# A nanobody interface with a bacterial DUF3806 protein

A glutamine in a loop of the target, a bacterial DUF3806 domain-containing protein, sat where the starting nanobody's framework met its CDR3 and hydrogen-bonded to both. All structures and binding effects described here were computed, not measured.

Target sequence: MVADAKTSAAWIAEALTQSGYKADFSMASLTEIDRFFDEQSANGRAIPSGLLGEQLGSRLFAIGSYVGETLLRHRTGAWVGDDADPQGEINISIRFQKGDTIWPVQRVMRRYQNGREDGLAAYGAAVVSGELG

Starting nanobody: QVQLQESGGGLVQAGGSLRLSCAASGSTFDIDLMGWYRQAPGKQRELVAAIFTNGSAFYANSVKGRFTISRDNAANTVYLQMNSLKPEDTAVYYCNVAKFSDTPPSPSYWGQGTQVTVSS

A model of the two together, with the target as the first chain:
Amino acid sequence: MVADAKTSAAWIAEALTQSGYKADFSMASLTEIDRFFDEQSANGRAIPSGLLGEQLGSRLFAIGSYVGETLLRHRTGAWVGDDADPQGEINISIRFQKGDTIWPVQRVMRRYQNGREDGLAAYGAAVVSGELG
Amino acid sequence: QVQLQESGGGLVQAGGSLRLSCAASGSTFDIDLMGWYRQAPGKQRELVAAIFTNGSAFYANSVKGRFTISRDNAANTVYLQMNSLKPEDTAVYYCNVAKFSDTPPSPSYWGQGTQVTVSS
Repeated sequence: MVADAKTSAAWIAEALTQSGYKADFSMASLTEIDRFFDEQSANGRAIPSGLLGEQLGSRLFAIGSYVGETLLRHRTGAWVGDDADPQGEINISIRFQKGDTIWPVQRVMRRYQNGREDGLAAYGAAVVSGELG
Repeated sequence: QVQLQESGGGLVQAGGSLRLSCAASGSTFDIDLMGWYRQAPGKQRELVAAIFTNGSAFYANSVKGRFTISRDNAANTVYLQMNSLKPEDTAVYYCNVAKFSDTPPSPSYWGQGTQVTVSS
């Protein structure tokens, strides 16, 4: 599961970049992910011919893994997962050195469902500053 | 808390159809995702399909094109229409709800399960 998150993050970063969304694991790239959601979905629904029109669940997991990997490059922490959890991909978390924990896959699912009120760029900035939790 | 009641399982011949239902009651106003998981003997419980409040859904690759998940938000009920059933679909099917949060997630809410058996 933790290895799957890292592998999925690398895979989706390459796919996003090839599609015109610069996913270089920088904090600035989270604005690109927000733009991706703005362009590939409307009112919490994937555009049928778009990049979320197929494999929605696995692609949301991969994007959440990308967000998590980006944050781990900017704040010391580690992935925490439970291979026995049937919802492990949704519930995979990052525990930071300070002891606080985030669920980036769940945040990405909220971004998809709710739109800009659950944006990823502001979320990432808050996580790196340590103010989210 | 959320209570879940599944129904609609049973025995069916290969190629047949079943429709599962799951009604949620209790603290249901903040449910983000409803879904169906299944567990065959000797295997881990696995995702079958999940649906967001707005009706957007995703499926395991093994059931795409054969199963359809839907929900009735007014009734807090999720359905799974299972067509073109195969013996490998034989499992206990569990209803699940999730509430997304930046705090530790609530424990998953699961039904008791309903048996689906597909004979060859």

Numbering runs sequentially along each chain, without an antibody scheme. That glutamine, target Gln87, engaged binder Tyr37, Asn96, Ser108 and Trp110. Binder Phe52 and Phe100 lay against the target helix spanning Gln106 to Gln113. Each mutant was made by swapping residues in the template, the best binder up to that point.

## CDR3 and the glutamine loop

With phenylalanine 100 to isoleucine and serine 108 to tyrosine, both in CDR3, the modelled interface deteriorated. Phe100 had rested on target Gln106, Met109 and Arg110, and Ser108 had hydrogen-bonded to target Gln87. The mutant could not be placed reliably, and the two effects could not be separated.

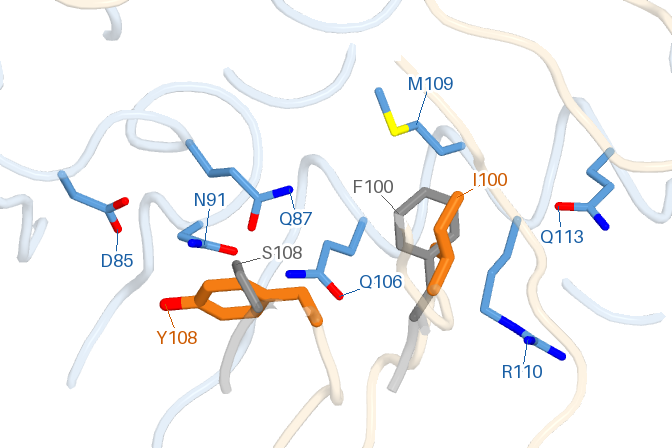
Phenylalanine 100 to isoleucine and serine 108 to tyrosine near target Gln87 and Met109, with old side chains gray, new ones orange and target residues blue. Only one of the repeated predictions is pictured each time, with dashes for its possible hydrogen bonds; only those that persist from model to model count as bonds in the text.

Alanine 98 to glutamine, in CDR3, was strongly favored by the calculation and entered the template. Alanine had only grazed target Gln87, whereas glutamine packed against it and hydrogen-bonded to both it and target Asn91. The longer amide side chain apparently reached polar partners that a methyl could not. Binder Ser106 also gained a hydrogen bond to target Gln106.

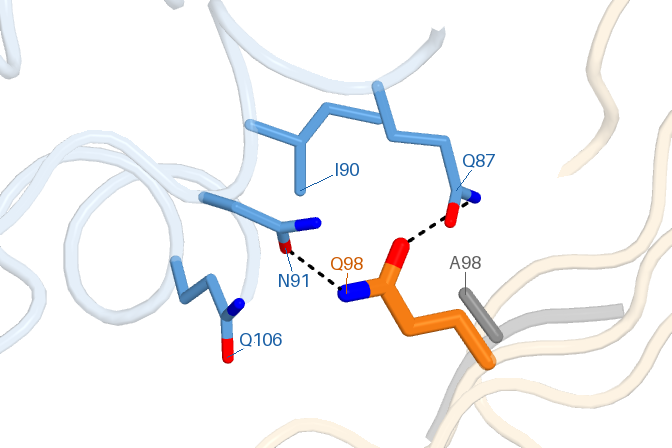
Alanine 98 to glutamine, with target Gln87, Ile90 and Asn91.

## CDR2 and CDR3 along the helix

Threonine 53 to proline in CDR2, with serine 106 to alanine in CDR3, improved the modelled interface, and both were kept. Pro53 packed on target Gln113 in place of a backbone hydrogen bond. Ala106 gave up the bond to target Gln106, and binder Asp32 lost one to target Gln113. Proline may have compensated by stiffening the loop, though neither swap was tested alone.

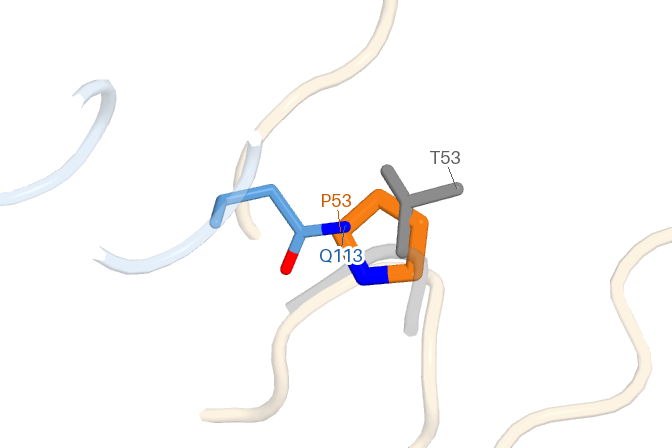
Threonine 53 to proline, beside target Gln113.

The calculation strongly disfavored phenylalanine 100 to glutamate. No dependable pose remained. Replacing the ring that covered target Met109 with a carboxylate probably carried a desolvation cost that nearby target Arg110 could not repay.

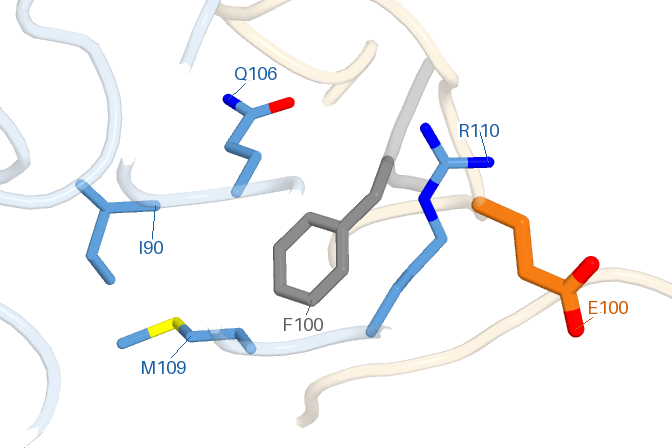
Phenylalanine 100 to glutamate, overlaid on the template's pose, with target Met109 and Arg110.

When asparagine 54 to leucine in CDR2 was paired with phenylalanine 100 to tryptophan, the modelled interface deteriorated sharply. Asn54 had hydrogen-bonded to the backbone of target Asn43 and Gly44, which leucine's side chain cannot do, and tryptophan may have been too bulky for the helix. The mutant's placement was too uncertain to confirm either idea.

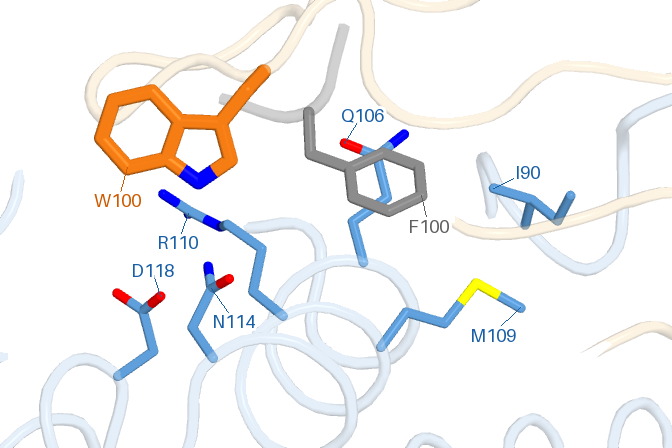
Phenylalanine 100 to tryptophan, overlaid on the template's pose, with target Gln106, Met109 and Arg110.

## The CDR3 tip

Alanine 106 to aspartate left the modelled interface essentially unchanged, so alanine stayed. Ala106 had just brushed target Gln106, and aspartate found no lasting partner, suggesting a position at the margin of the site.

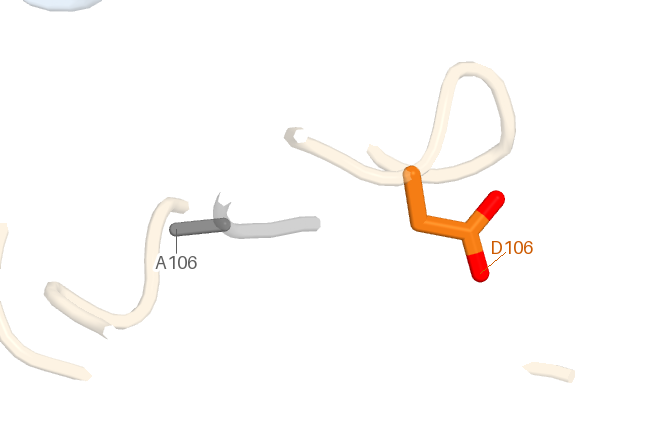
Alanine 106 to aspartate, with the template overlaid on the new pose and no target residue close enough to draw.

Aspartate 102 to proline was heavily disfavored by the calculation. Salt bridges to target Arg107 and Arg110 gave way to glancing contact with target Thr101 and Trp103. New contacts appeared elsewhere, including a bridge from binder Asp32 to target Arg110, but apparently could not replace an acid beside the arginines.

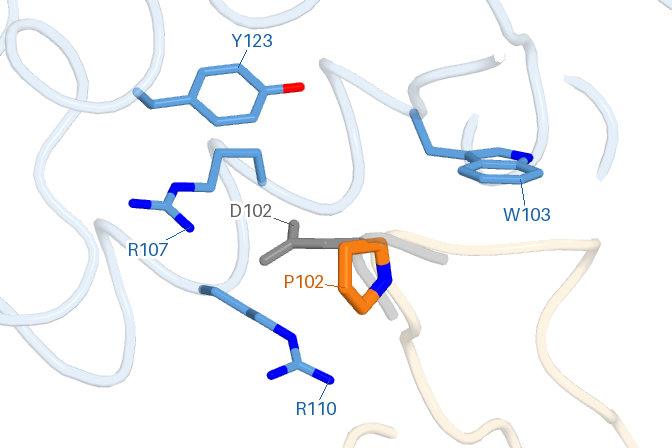
Aspartate 102 to proline, with target Trp103, Arg107 and Arg110.

With phenylalanine 100 to leucine and proline 104 to lysine, the modelled interface improved, and this mutant became the template. Leu100 retained the packing on target Gln106, Met109 and Arg110 and added a backbone hydrogen bond to that arginine. Lys104, like proline, only skimmed target Trp103. In CDR1, Asp32 now engaged target Gln113 and Leu33 packed on target Met109. A smaller hydrophobe may have let the loops settle closer, but the credit belonged to the pair.

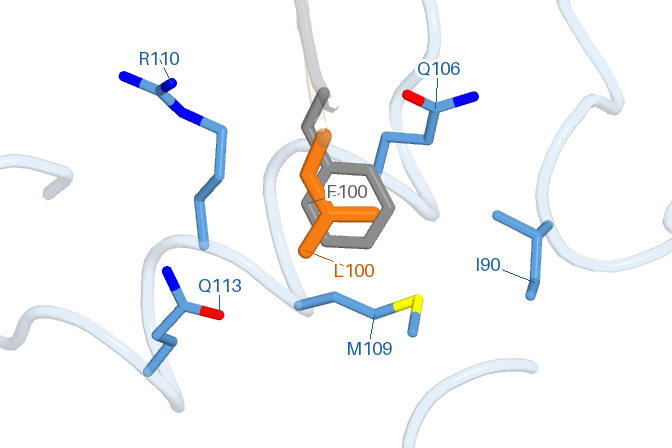
Phenylalanine 100 to leucine, with target Gln106, Met109 and Arg110.

## CDR1 and CDR2 at the helix end

Aspartate 32 to lysine, in CDR1, was disfavored by the calculation. Aspartate had packed against and hydrogen-bonded to target Gln113, while lysine held no stable contact. Binder Gln98 also lost its bond to target Gln87. The short acceptor probably suited this spot better than a long cation.

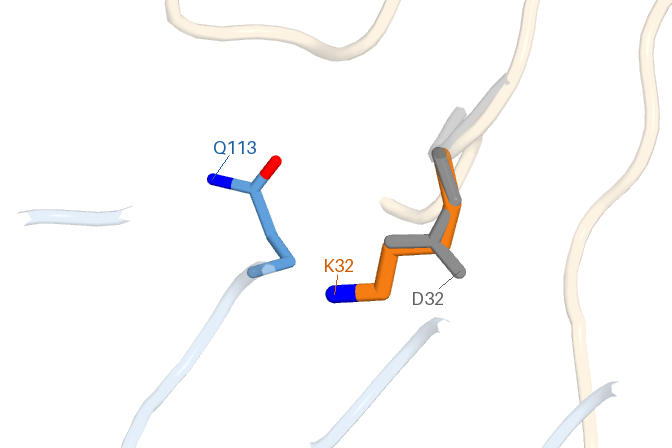
Aspartate 32 to lysine, beside target Gln113.

After phenylalanine 52 to histidine in CDR2, the modelled interface deteriorated greatly. Phe52 had packed among target Leu60, Met109, Tyr112 and Gln113. Histidine hydrogen-bonded to the glutamine but lost the leucine, and binder Thr103 came off target Leu132. This largely nonpolar patch seemed to reward coverage over an added polar bond.

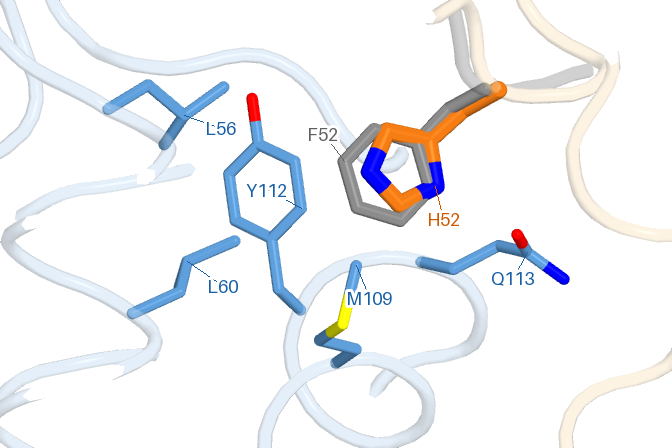
Phenylalanine 52 to histidine, with target Leu60, Met109, Tyr112 and Gln113.

Phenylalanine 52 to leucine, combined with leucine 100 to phenylalanine, was disfavored by the calculation. Leu52 reached only target Tyr112, while Phe100 kept the contacts of Leu100. Binder Asn54 and Phe58 gained contacts, but Asp32 and Leu33 lost theirs. Thinner packing at 52 was a plausible cause, although the reversion may have contributed.

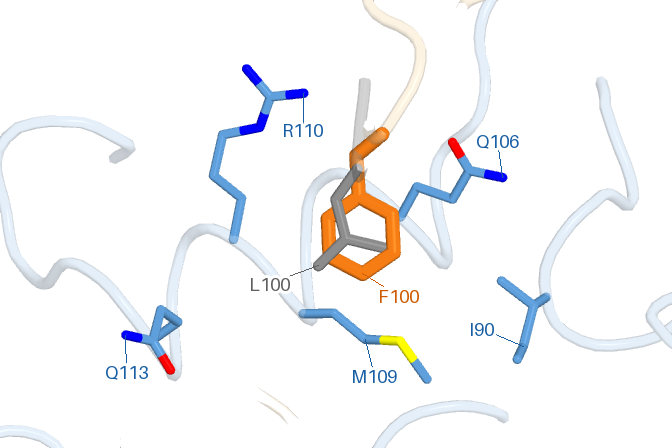
Leucine 100 to phenylalanine, with target Gln106, Met109 and Arg110.

## The length of CDR3 and its CDR2 neighbors

Serine 101 to lysine with lysine 104 to proline made the modelled interface deteriorate markedly. Position 101 kept its backbone hydrogen bond to target Gln106, and 104 still hardly met target Trp103. Beyond binder Thr103 losing target Leu132, the contacts did not explain so large a change.

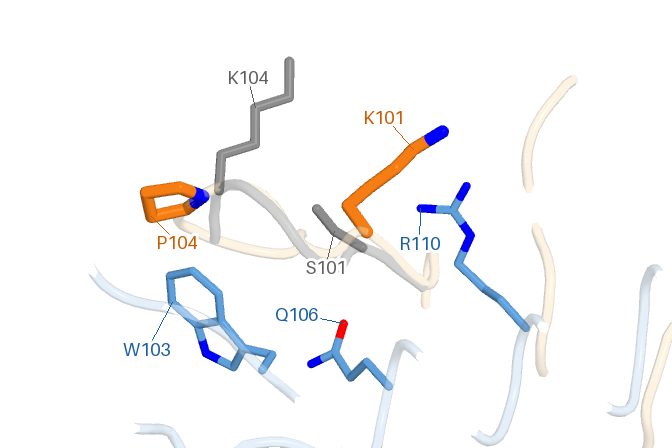
Serine 101 to lysine and lysine 104 to proline, with target Trp103, Gln106 and Arg110.

The mutant carrying proline 53 to serine and glutamine 98 to methionine was disfavored by the calculation. Ser53 exchanged packing on target Gln113 for a hydrogen bond. Met98 lay against target Gln87 and Ile90 but lacked the amide's bonds, and binder Phe58 and Leu100 shed contacts too. Length alone may not have sufficed at 98, though the loss of proline confounded that reading.

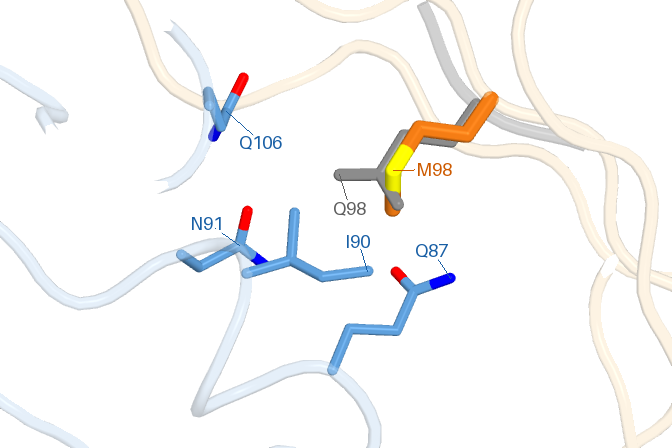
Glutamine 98 to methionine, with target Gln87, Ile90 and Asn91.

With phenylalanine 52 to isoleucine and leucine 100 to serine, the modelled interface deteriorated severely. Both original side chains had covered target Met109, and no credible pose emerged without them. Shrinking both probably removed too much nonpolar surface.

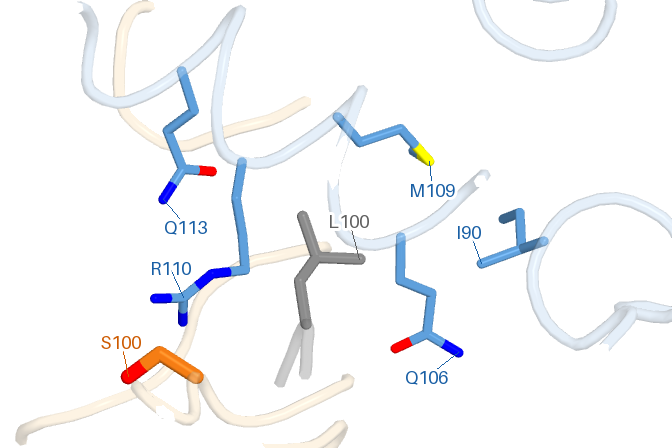
Leucine 100 to serine, overlaid on the template's pose, with target Met109 and Arg110.

Leucine 100 to tyrosine plus serine 108 to glutamate was strongly disfavored by the calculation. The pose was unresolved. Tyrosine may have fitted poorly where leucine met the target helix, or glutamate may have crowded target Gln87, serine's former partner.

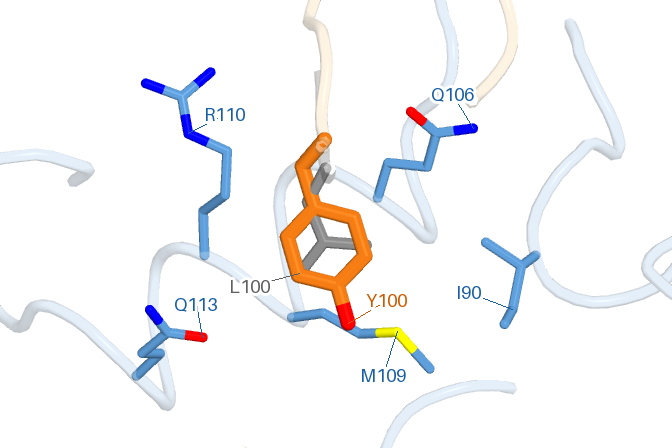
Leucine 100 to tyrosine, with target Gln106, Met109 and Arg110.

## The CDR2 flank

Phenylalanine 52 to glutamine and serine 56 to arginine together caused a steep deterioration of the modelled interface. Both original residues had contacted target Tyr112. The mutant had no trustworthy placement, perhaps because it lost an aromatic ring while gaining a bulky charge near target Arg45.

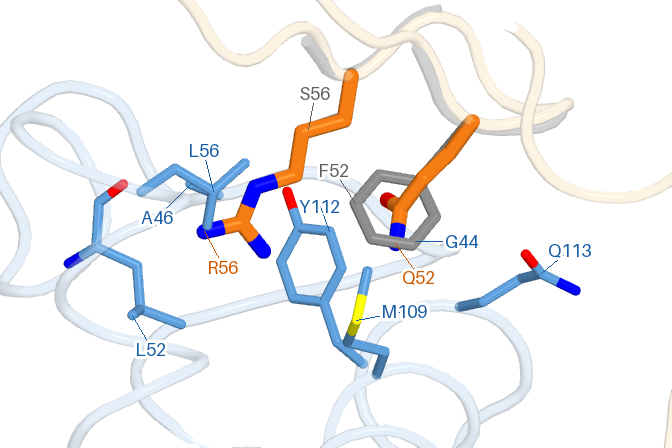
Phenylalanine 52 to glutamine and serine 56 to arginine, overlaid on the template's pose, with target Met109, Tyr112 and Gln113.

Alanine 57 to phenylalanine was greatly disfavored by the calculation. Neither side chain made more than marginal contact with target Leu56, yet binder Asp32 lost target Gln113 and binder Asn54 lost its bond to the target Asn43 backbone. The bulk may have acted indirectly, by shifting the loops.

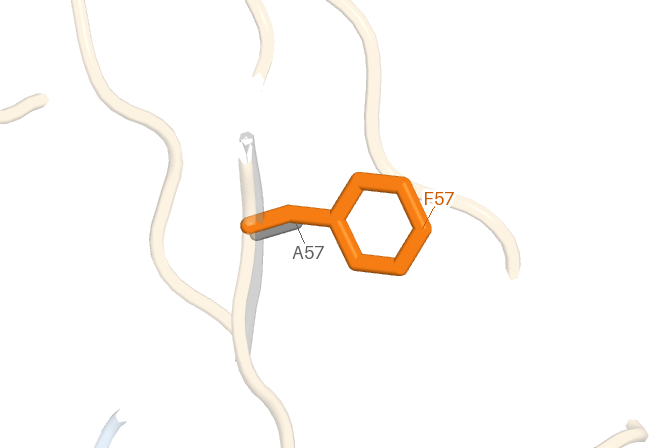
Alanine 57 to phenylalanine, with no target residue near enough to draw.

On swapping serine 56 to alanine, the modelled interface deteriorated sharply. Alanine still touched target Tyr112 but lost the hydrogen bond to it and the packing on target Arg45. Binder Asp32 also stopped packing on target Gln113. Since only a hydroxyl had been removed, that group appeared important for seating CDR2.

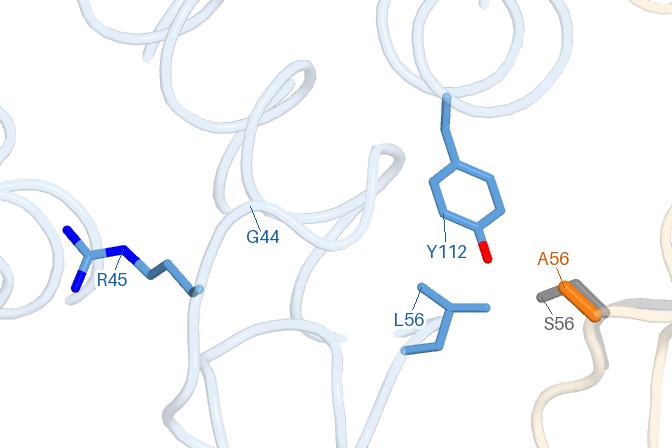
Serine 56 to alanine, with target Arg45 and Tyr112.

## The whole interface

The best design was the template established by the Leu100 and Lys104 mutant, which also carried Pro53, Gln98 and Ala106. The calculation strongly favored it over the start, and its predicted interface was confident.

Final nanobody: QVQLQESGGGLVQAGGSLRLSCAASGSTFDIDLMGWYRQAPGKQRELVAAIFPNGSAFYANSVKGRFTISRDNAANTVYLQMNSLKPEDTAVYYCNVQKLSDTKPAPSYWGQGTQVTVSS

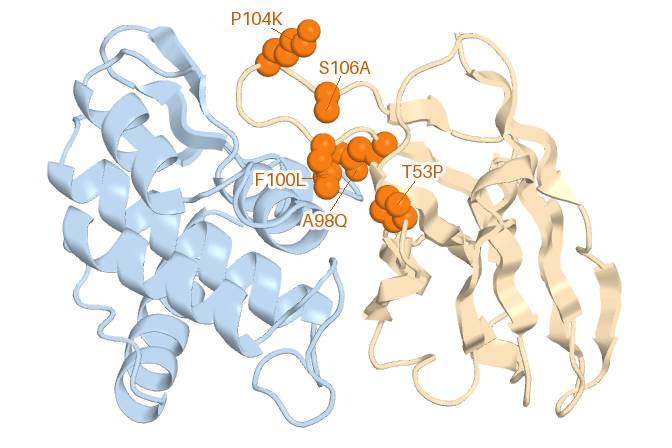
The final complex, with the target pale blue, the binder pale orange and side chains that differ from the start as orange spheres.

The predictions favored a polar network around target Gln87, with binder Gln98 joining Tyr37, Asn96 and Ser108 and reaching target Asn91. Over target Met109 they favored nonpolar cover, from phenylalanine at binder position 52 and leucine or phenylalanine at 100. Around that core they preferred an acid at 102 for target Arg107, a small hydroxyl at 56 for target Tyr112, and aspartate at 32 for target Gln113. Pro53, Leu100 and Lys104 were favored only within paired swaps, and position 106 seemed tolerant. The predictions argued against a charge like glutamate's at 100, smaller or polar replacements at 52, bulk at 57, and removal of the acids at 32 and 102.